# A nanobody against a bacterial low-complexity protein

A histidine sits on a short helix of this target, a bacterial low-complexity protein, with acidic residues and a second histidine nearby. Its ring can both hydrogen-bond and pack against other side chains. All structures and binding effects described here were computed, not measured.

Target sequence: MPTPRIIDDGAYHCLRLADFEGFHEHIANRATVDFSNSDLRGVDLRAIDPRKVILRGAYLRDADLRGLDLRDAELEGCSLRHAQVSGTFFPANVSPQEIQNSVEYGTRVRTTDG

Starting nanobody: QVQLQESGGGSVQAGGSLRLSCVASGSIFRIILMDWYRQAPGKQRELVAGISRDLRSLYGDFVKGRFTISRDNAKNTVYLQMDSLKPEDTAVYYCAADIRTGRGPPERYWGHGTQVTVSS

Here is the predicted structure of the unmutated complex.
């Protein structure tokens, strides 16, 4: 099992520091930022624009995702144990049961082929 | 033009302490982040510590409470207090900062590095 990567990107560092002003300054003119397979455990992600942030495989244990619209996000391989997901909209290619299992047990999210 | 200058490196015995400093100078509108990285020969560069403008900090797992990052915003300076040094800490330590020089997005600048050598 690979370890979470630590990304050399100021937006990522700001987010992990809960420096949301600095985060927004870093992403203002960027189309996307790649946080795939990264360590985001315990991070408050409510400040992100999900259309700009790639989360595939991210480690989201204890993260705060409340109210985020993730319907266009790619979540394959994410782990969500104890993440806060009240009001979160998940992509159609991830079943509610898969999300619930990941939140409760920390299993990696598997998306459907369909 | 922005420059980062590290100082405070040197040689110490295991168990000793060093304090690194890094000063940012030049055309600076705002410094967002200030970080310390290190690179040992034959290894990848790794994050040691980072600190935001409002003084929130984080550390690489290997630090285990031995190092303390701090920042003086009035002097555009970041510090790294390194205590309980081990031979494994031997590396070149680099200062990095994300700086806005004007209206554009922040850009990352790097110092030239300062050698830290810890002998047993």
């Amino acid at each position: 099992m690979p370890t979470p990567r630590i990304i050399d990107d100021g937006a990522y560092h700001c987010l992990r520091l809960a420096d949301f002003e600095g985060f927004h300054e870093h992403i203002a003119n960027r189309a996307t930022v790649d946080f795939s397979n990264s360590d985001l455990r315990g991070v408050d992600l409510r400040a992100i624009d999900p259309r700009k942030v790639i989360l595939r495989g991210a480690y989201l244990r204890d993260a705060d995702l409340r109210g985020l619209d993730l319907r266009d996000a790619e979540l394959e391989g994410c782990s969500l144990r104890h993440a806060q997901v009240s009001g979160t909209f998940f992509p159609a290619n991830v079943s509610p049961q898969e999300i619930q299992n990941s939140v409760e047990y920390g299993t990696r999210v598997r998306t459907t082929d369909g | 033009q922005v420059q980062l200058q590290e100082s405070g490196g040197g040689s110490v015995q295991a168990g000793g302490s060093l304090r690194l400093s890094c000063v940012a100078s030049g055309s600076i509108f705002r410094i967002i982040l200030m970080d310390w990285y290190r690179q040992a020969p034959g290894k990848q560069r790794e994050l040691v510590a980072g600190i935001s403008r409002d003084l929130r900090s984080l550390y690489g797992d290997f630090v285990k409470g031995r190092f303390t990052i701090s920042r003086d915003n009035a002097k555009n300076t970041v510090y790294l207090q390194m205590d309980s040094l081990k031979p494994e800490d031997t590396a070149v330590y680099y200062c990095a900062a994300d700086i806005r020089t004007g209206r554009g997005p922040p850009e990352r600048y790097w110092g030239h590095g300062t050698q830290v050598t810890v002998s047993s």

Numbering runs sequentially along each chain rather than following an antibody scheme. Every change was made in the binder, on the best design so far, called the incumbent.

At the start, binder R45 and R108 formed salt bridges with target D8, and binder Y37 hydrogen-bonded to target D8 and H13. CDR2 lay against target residues 16 to 19, while CDR1 and CDR3 met target E25 and H26.

## The loops around target E25 and H26

Changing P to Y at position 106 was a probable severe impairment. This CDR3 proline had packed against target E25 and H26, and the variant yielded no reliable bound structure. A small, rigid ring may have shaped the loop in a way tyrosine could not.

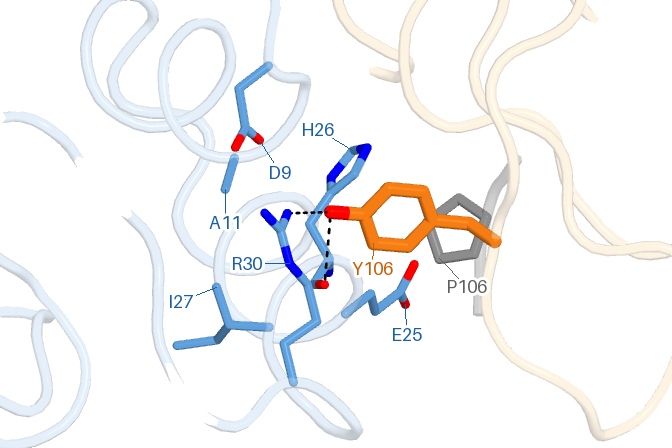
P to Y at position 106 near target E25 and H26, with the old side chain gray, the new one orange and target residues blue. These views use one predicted model apiece and draw its polar contacts as dashes; a bond that most other predictions lack is treated as absent in the text.

The predicted effect of R to K at position 30 with I to W at position 51 was strongly detrimental. Binder R30 in CDR1 had paired with target E25, while I51 in CDR2 only grazed target L17. The complex could no longer be modelled confidently, and either lysine's shorter reach or tryptophan's bulk might explain that.

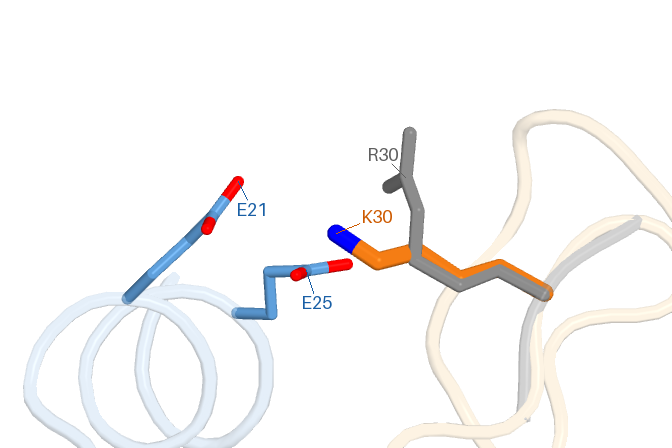
R to K at position 30 near target E21 and E25, with the variant laid onto the earlier design's pose.

Against the incumbent, T to L at position 101 with R to G at position 103 was computed to be about equivalent. Neither CDR3 position held a steady target contact before or after, so the incumbent stayed.

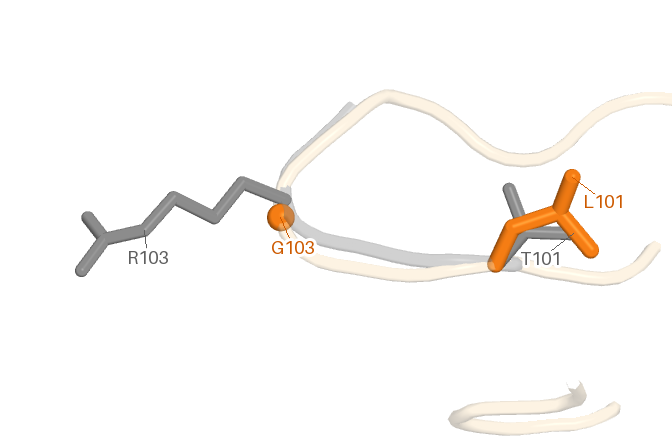
T to L at position 101 and R to G at position 103, with no target residue close enough to draw.

The variant with R to Q at position 53 and D to S at position 98 had stronger predicted binding and became the incumbent. Position 53 in CDR2 made no steady contact either way. In CDR3, serine kept the aspartate's hydrogen bond and packing with target H26, while binder L33 lost contact with target G10. Shedding a negative charge near an acidic surface might have helped, but the contacts did not explain the gain.

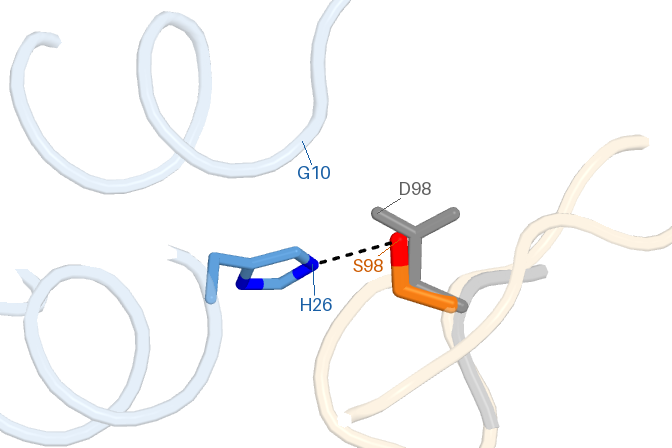
D to S at position 98 beside target G10 and H26.

## CDR2 and its neighboring loops

D to N at position 54 with R to S at position 103 had essentially no effect on predicted binding and was not kept. Both positions, in CDR2 and CDR3 respectively, remained without steady target contacts.

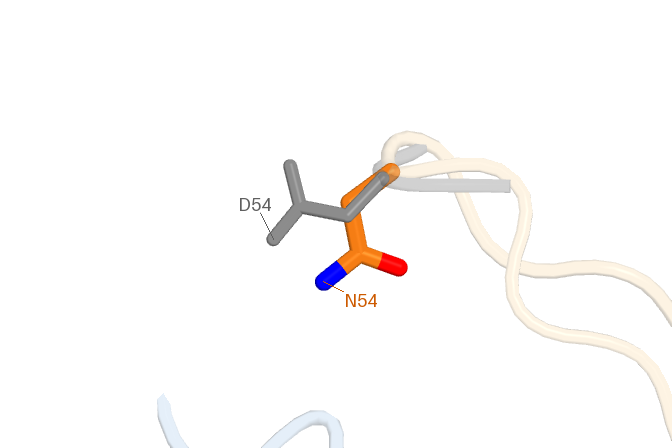
D to N at position 54, with no target residue close enough to draw.

All told, the variant with L to M at position 58 and P to N at position 106 was predicted to bind far more weakly. The CDR2 leucine had packed against target R16 and L17, and no dependable pose remained. This second replacement of P106 fitted a structural role for proline, though methionine could also have contributed.

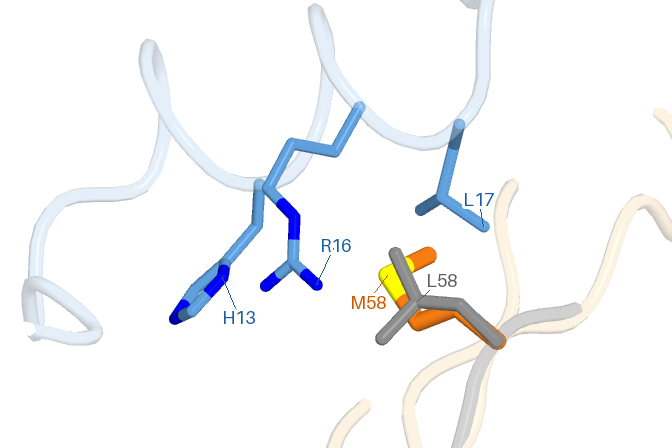
L to M at position 58 near target H13, R16 and L17, with the variant laid onto the earlier design's pose.

Changing R to K at position 100 was a probable wash, and arginine stayed. Lysine preserved this CDR3 salt bridge to target E25, suggesting that either positive side chain could serve.

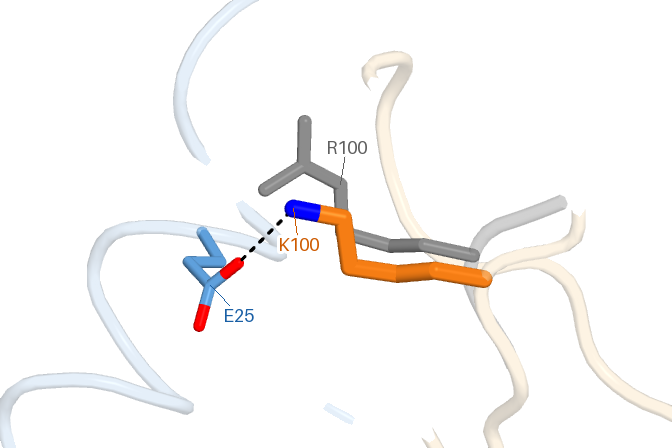
R to K at position 100 beside target E25.

The computed effect of D to Y at position 35 with R to N at position 56 was favorable, and both were carried forward. In CDR1, aspartate had scarcely reached target H13, whereas tyrosine packed against it and hydrogen-bonded to it. Binder Y37 lost its own bond to that histidine, and L33 shifted from target H13 to G10.

In CDR2, arginine had bonded to the backbone of target L17 and A18; asparagine kept the L17 bond and packed against that residue. An aromatic partner for histidine and a compact amide for backbone both made chemical sense, but their contributions were not separated.

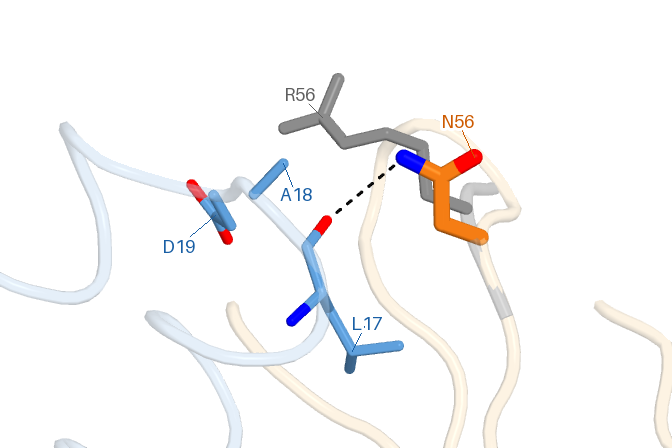
R to N at position 56 beside target L17, A18 and D19.

Against this incumbent, D to N at position 54 alone was predicted to be better, and it was kept. Aspartate had made no steady contact, but asparagine hydrogen-bonded to the backbone of target L17 and A18. Binder Q53 now packed against and bonded to target D19, and L33 regained target H13.

Unlike aspartate, an amide can donate hydrogen bonds and carries no charge to repel target D19. The same change had been neutral alongside R to S at position 103, so its benefit may have depended on the intervening changes at 35 and 56.

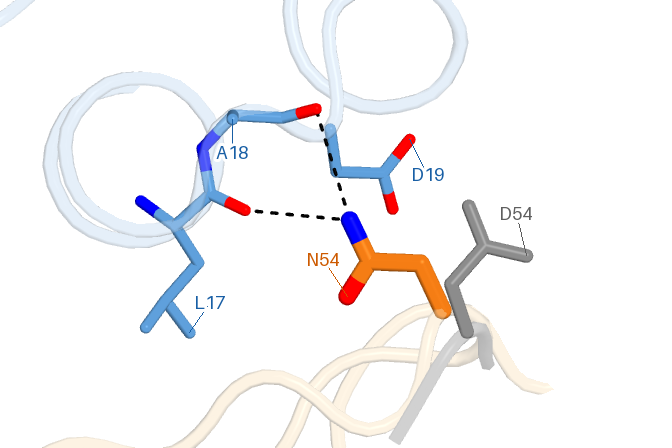
D to N at position 54 beside target L17, A18 and D19.

The variant with S to L at position 57 had far weaker predicted binding than the incumbent. Both side chains only brushed target L17, yet binder N54 lost its bond to that residue's backbone, Q53 its packing on target D19, and L33 its packing on target H13. The larger residue probably disturbed the seating of CDR2.

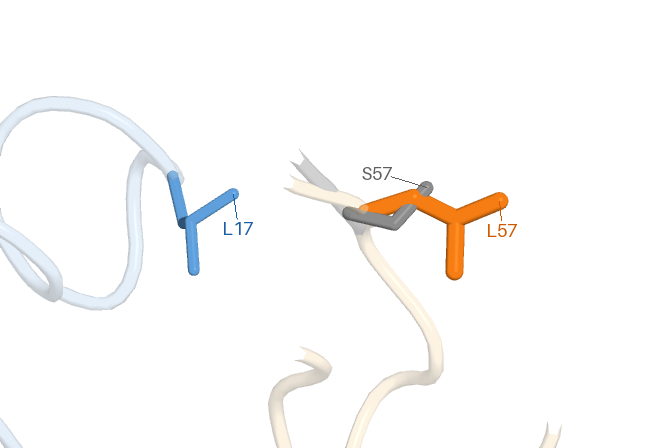
S to L at position 57 beside target L17.

Y to D at position 35 with Q to R at position 53 sharply weakened modelled binding. Aspartate gave up the tyrosine's packing and hydrogen bond with target H13. Arginine traded glutamine's contacts with target D19 for a salt bridge to target E25, while binder R30 lost one to target E21. The new ion pair apparently could not offset these losses.

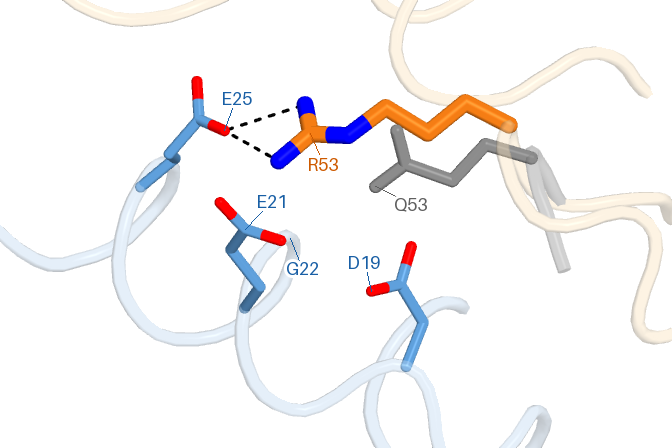
Q to R at position 53 near target D19, E21, G22 and E25.

All told, the variant with R to L at position 30 and S to T at position 52 was expected to bind much more weakly. Binder R30 had bridged target E21 and E25, and S52 had packed on target L17 and bonded to D19. No trustworthy complex emerged. Leucine cannot form salt bridges, and threonine's extra methyl may have crowded CDR2.

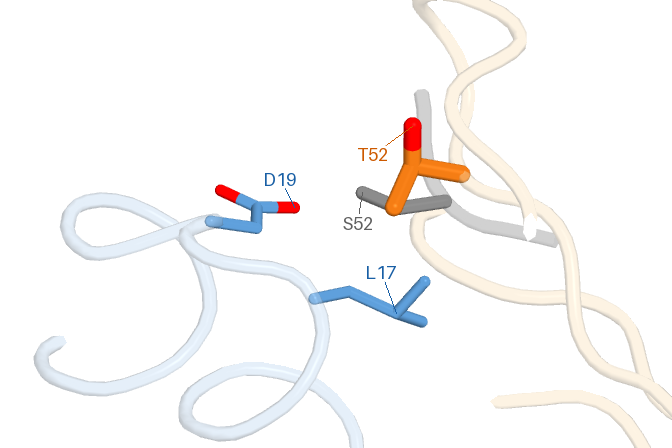
S to T at position 52 beside target L17 and D19.

Q to R at position 53 with L to Y at position 58 was a probable major impairment. Arginine hardly reached target D19 and E21. Tyrosine packed on target H13 instead of L17, and binder Y35 lost its bond to H13. The two tyrosines may have competed for one histidine, although the loss of glutamine's contacts could also have mattered.

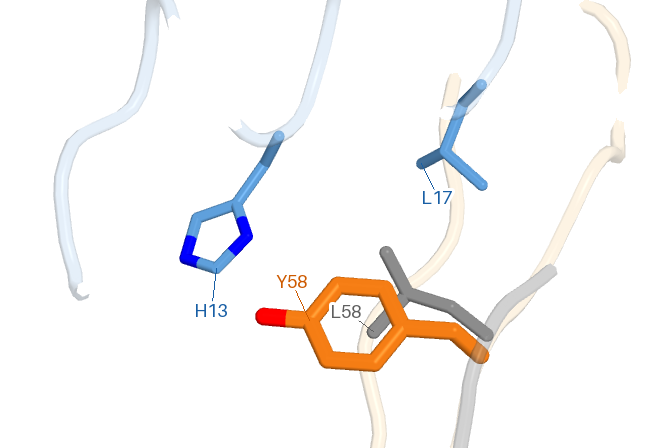
L to Y at position 58 near target H13 and L17.

## Target D8 and the stem of CDR3

The predicted effect of S to M at position 52 with R to H at position 108 was severely detrimental. Binder R108 had formed a salt bridge with target D8, and the variant could not be placed with confidence. Histidine is shorter and mostly uncharged, while methionine lacks the hydroxyl that serine offered target D19; either could have been responsible.

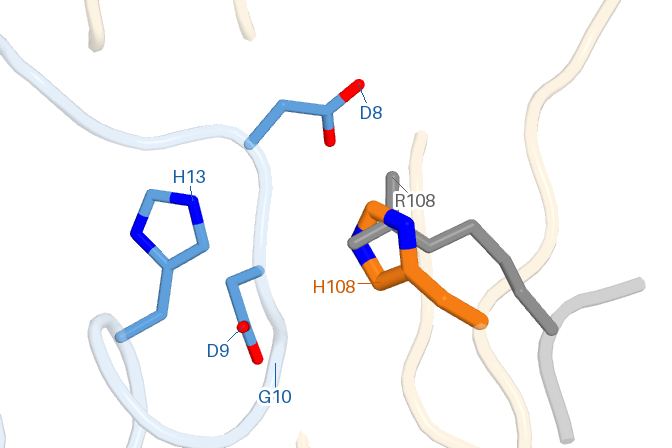
R to H at position 108 near target D8, D9, G10 and H13.

Against the incumbent, R to S at position 108 was computed to be worse. Serine made no steady contact in place of the bridge to target D8. Binder R30 also lost target E21, I32 lost E25, and Y35 lost its bond to H13. Despite new contacts from binder Y37, L47 and L58, this suggested that the arginine helped position the whole nanobody.

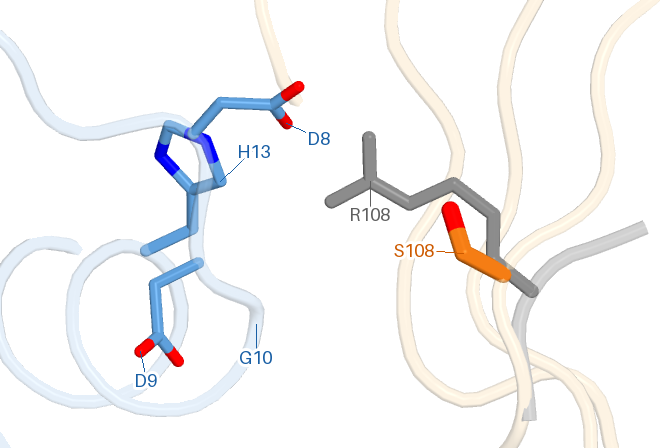
R to S at position 108 near target D8, D9, G10 and H13.

The variant with L to I at position 58 and R to Y at position 108 had much weaker predicted binding. Isoleucine kept target L17 and added R16. Tyrosine packed on target D9 and G10 and bonded to the G10 backbone, while binder R45 took over the bridge to target D8. The same R30, I32 and Y35 contacts vanished, again suggesting a shifted binder.

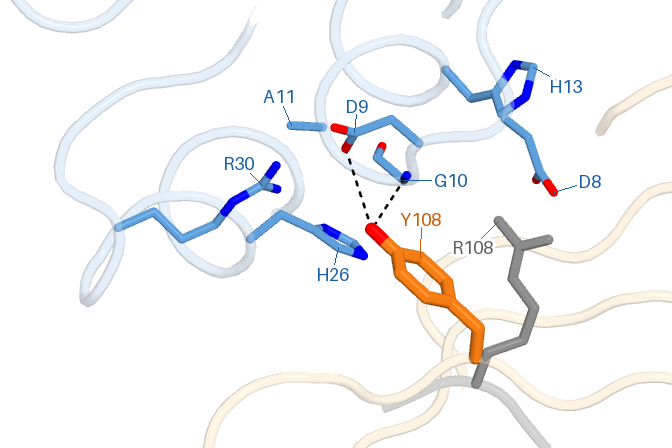
R to Y at position 108 near target D8, D9, G10 and H13.

S to Y at position 98 greatly weakened predicted binding. Serine's hydrogen bond to target H26 gave way to packing on target G10 and H26 and a bond to the G10 backbone. Binder R30, I32 and Y35 suffered the same losses once more, so the large ring probably nudged the partners out of register.

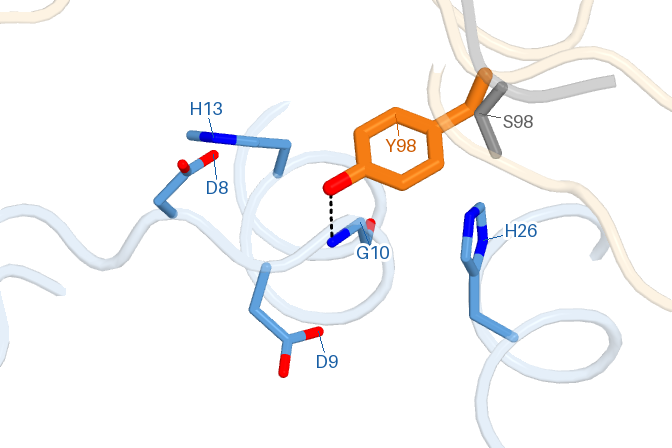
S to Y at position 98 near target G10, H13 and H26.

## The whole interface

The best design carried Y35, Q53, N54, N56 and S98. Its modelled interface was confident, and its predicted binding was far better than the starting nanobody's.

Final nanobody: QVQLQESGGGSVQAGGSLRLSCVASGSIFRIILMYWYRQAPGKQRELVAGISQNLNSLYGDFVKGRFTISRDNAKNTVYLQMDSLKPEDTAVYYCAASIRTGRGPPERYWGHGTQVTVSS

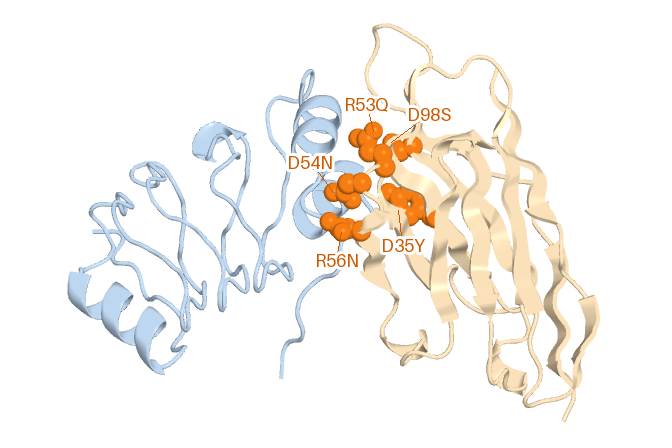
The whole final complex, with the target pale blue, the binder pale orange and side chains that differ from the start as orange spheres.

The predictions favored positive binder side chains facing the target's acids: arginine at 108 for D8, arginine at 30 for E21 and E25, and arginine or lysine at 100 for E25. Binder Y35 and L33 covered target H13, Y37 met D8, and I32, P106 and a small polar residue at 98 surrounded H26.

Along target L17 to D19, the predictions favored neutral polar residues, namely binder S52, Q53, N54 and N56, with L58 packing on L17. Of these, only N54 was supported by a change made alone. The clearest things to avoid were bulk at binder positions 57 and 98 and the loss of P106 or R108, while replacements at 30, 52 and 58 fared poorly only in paired changes.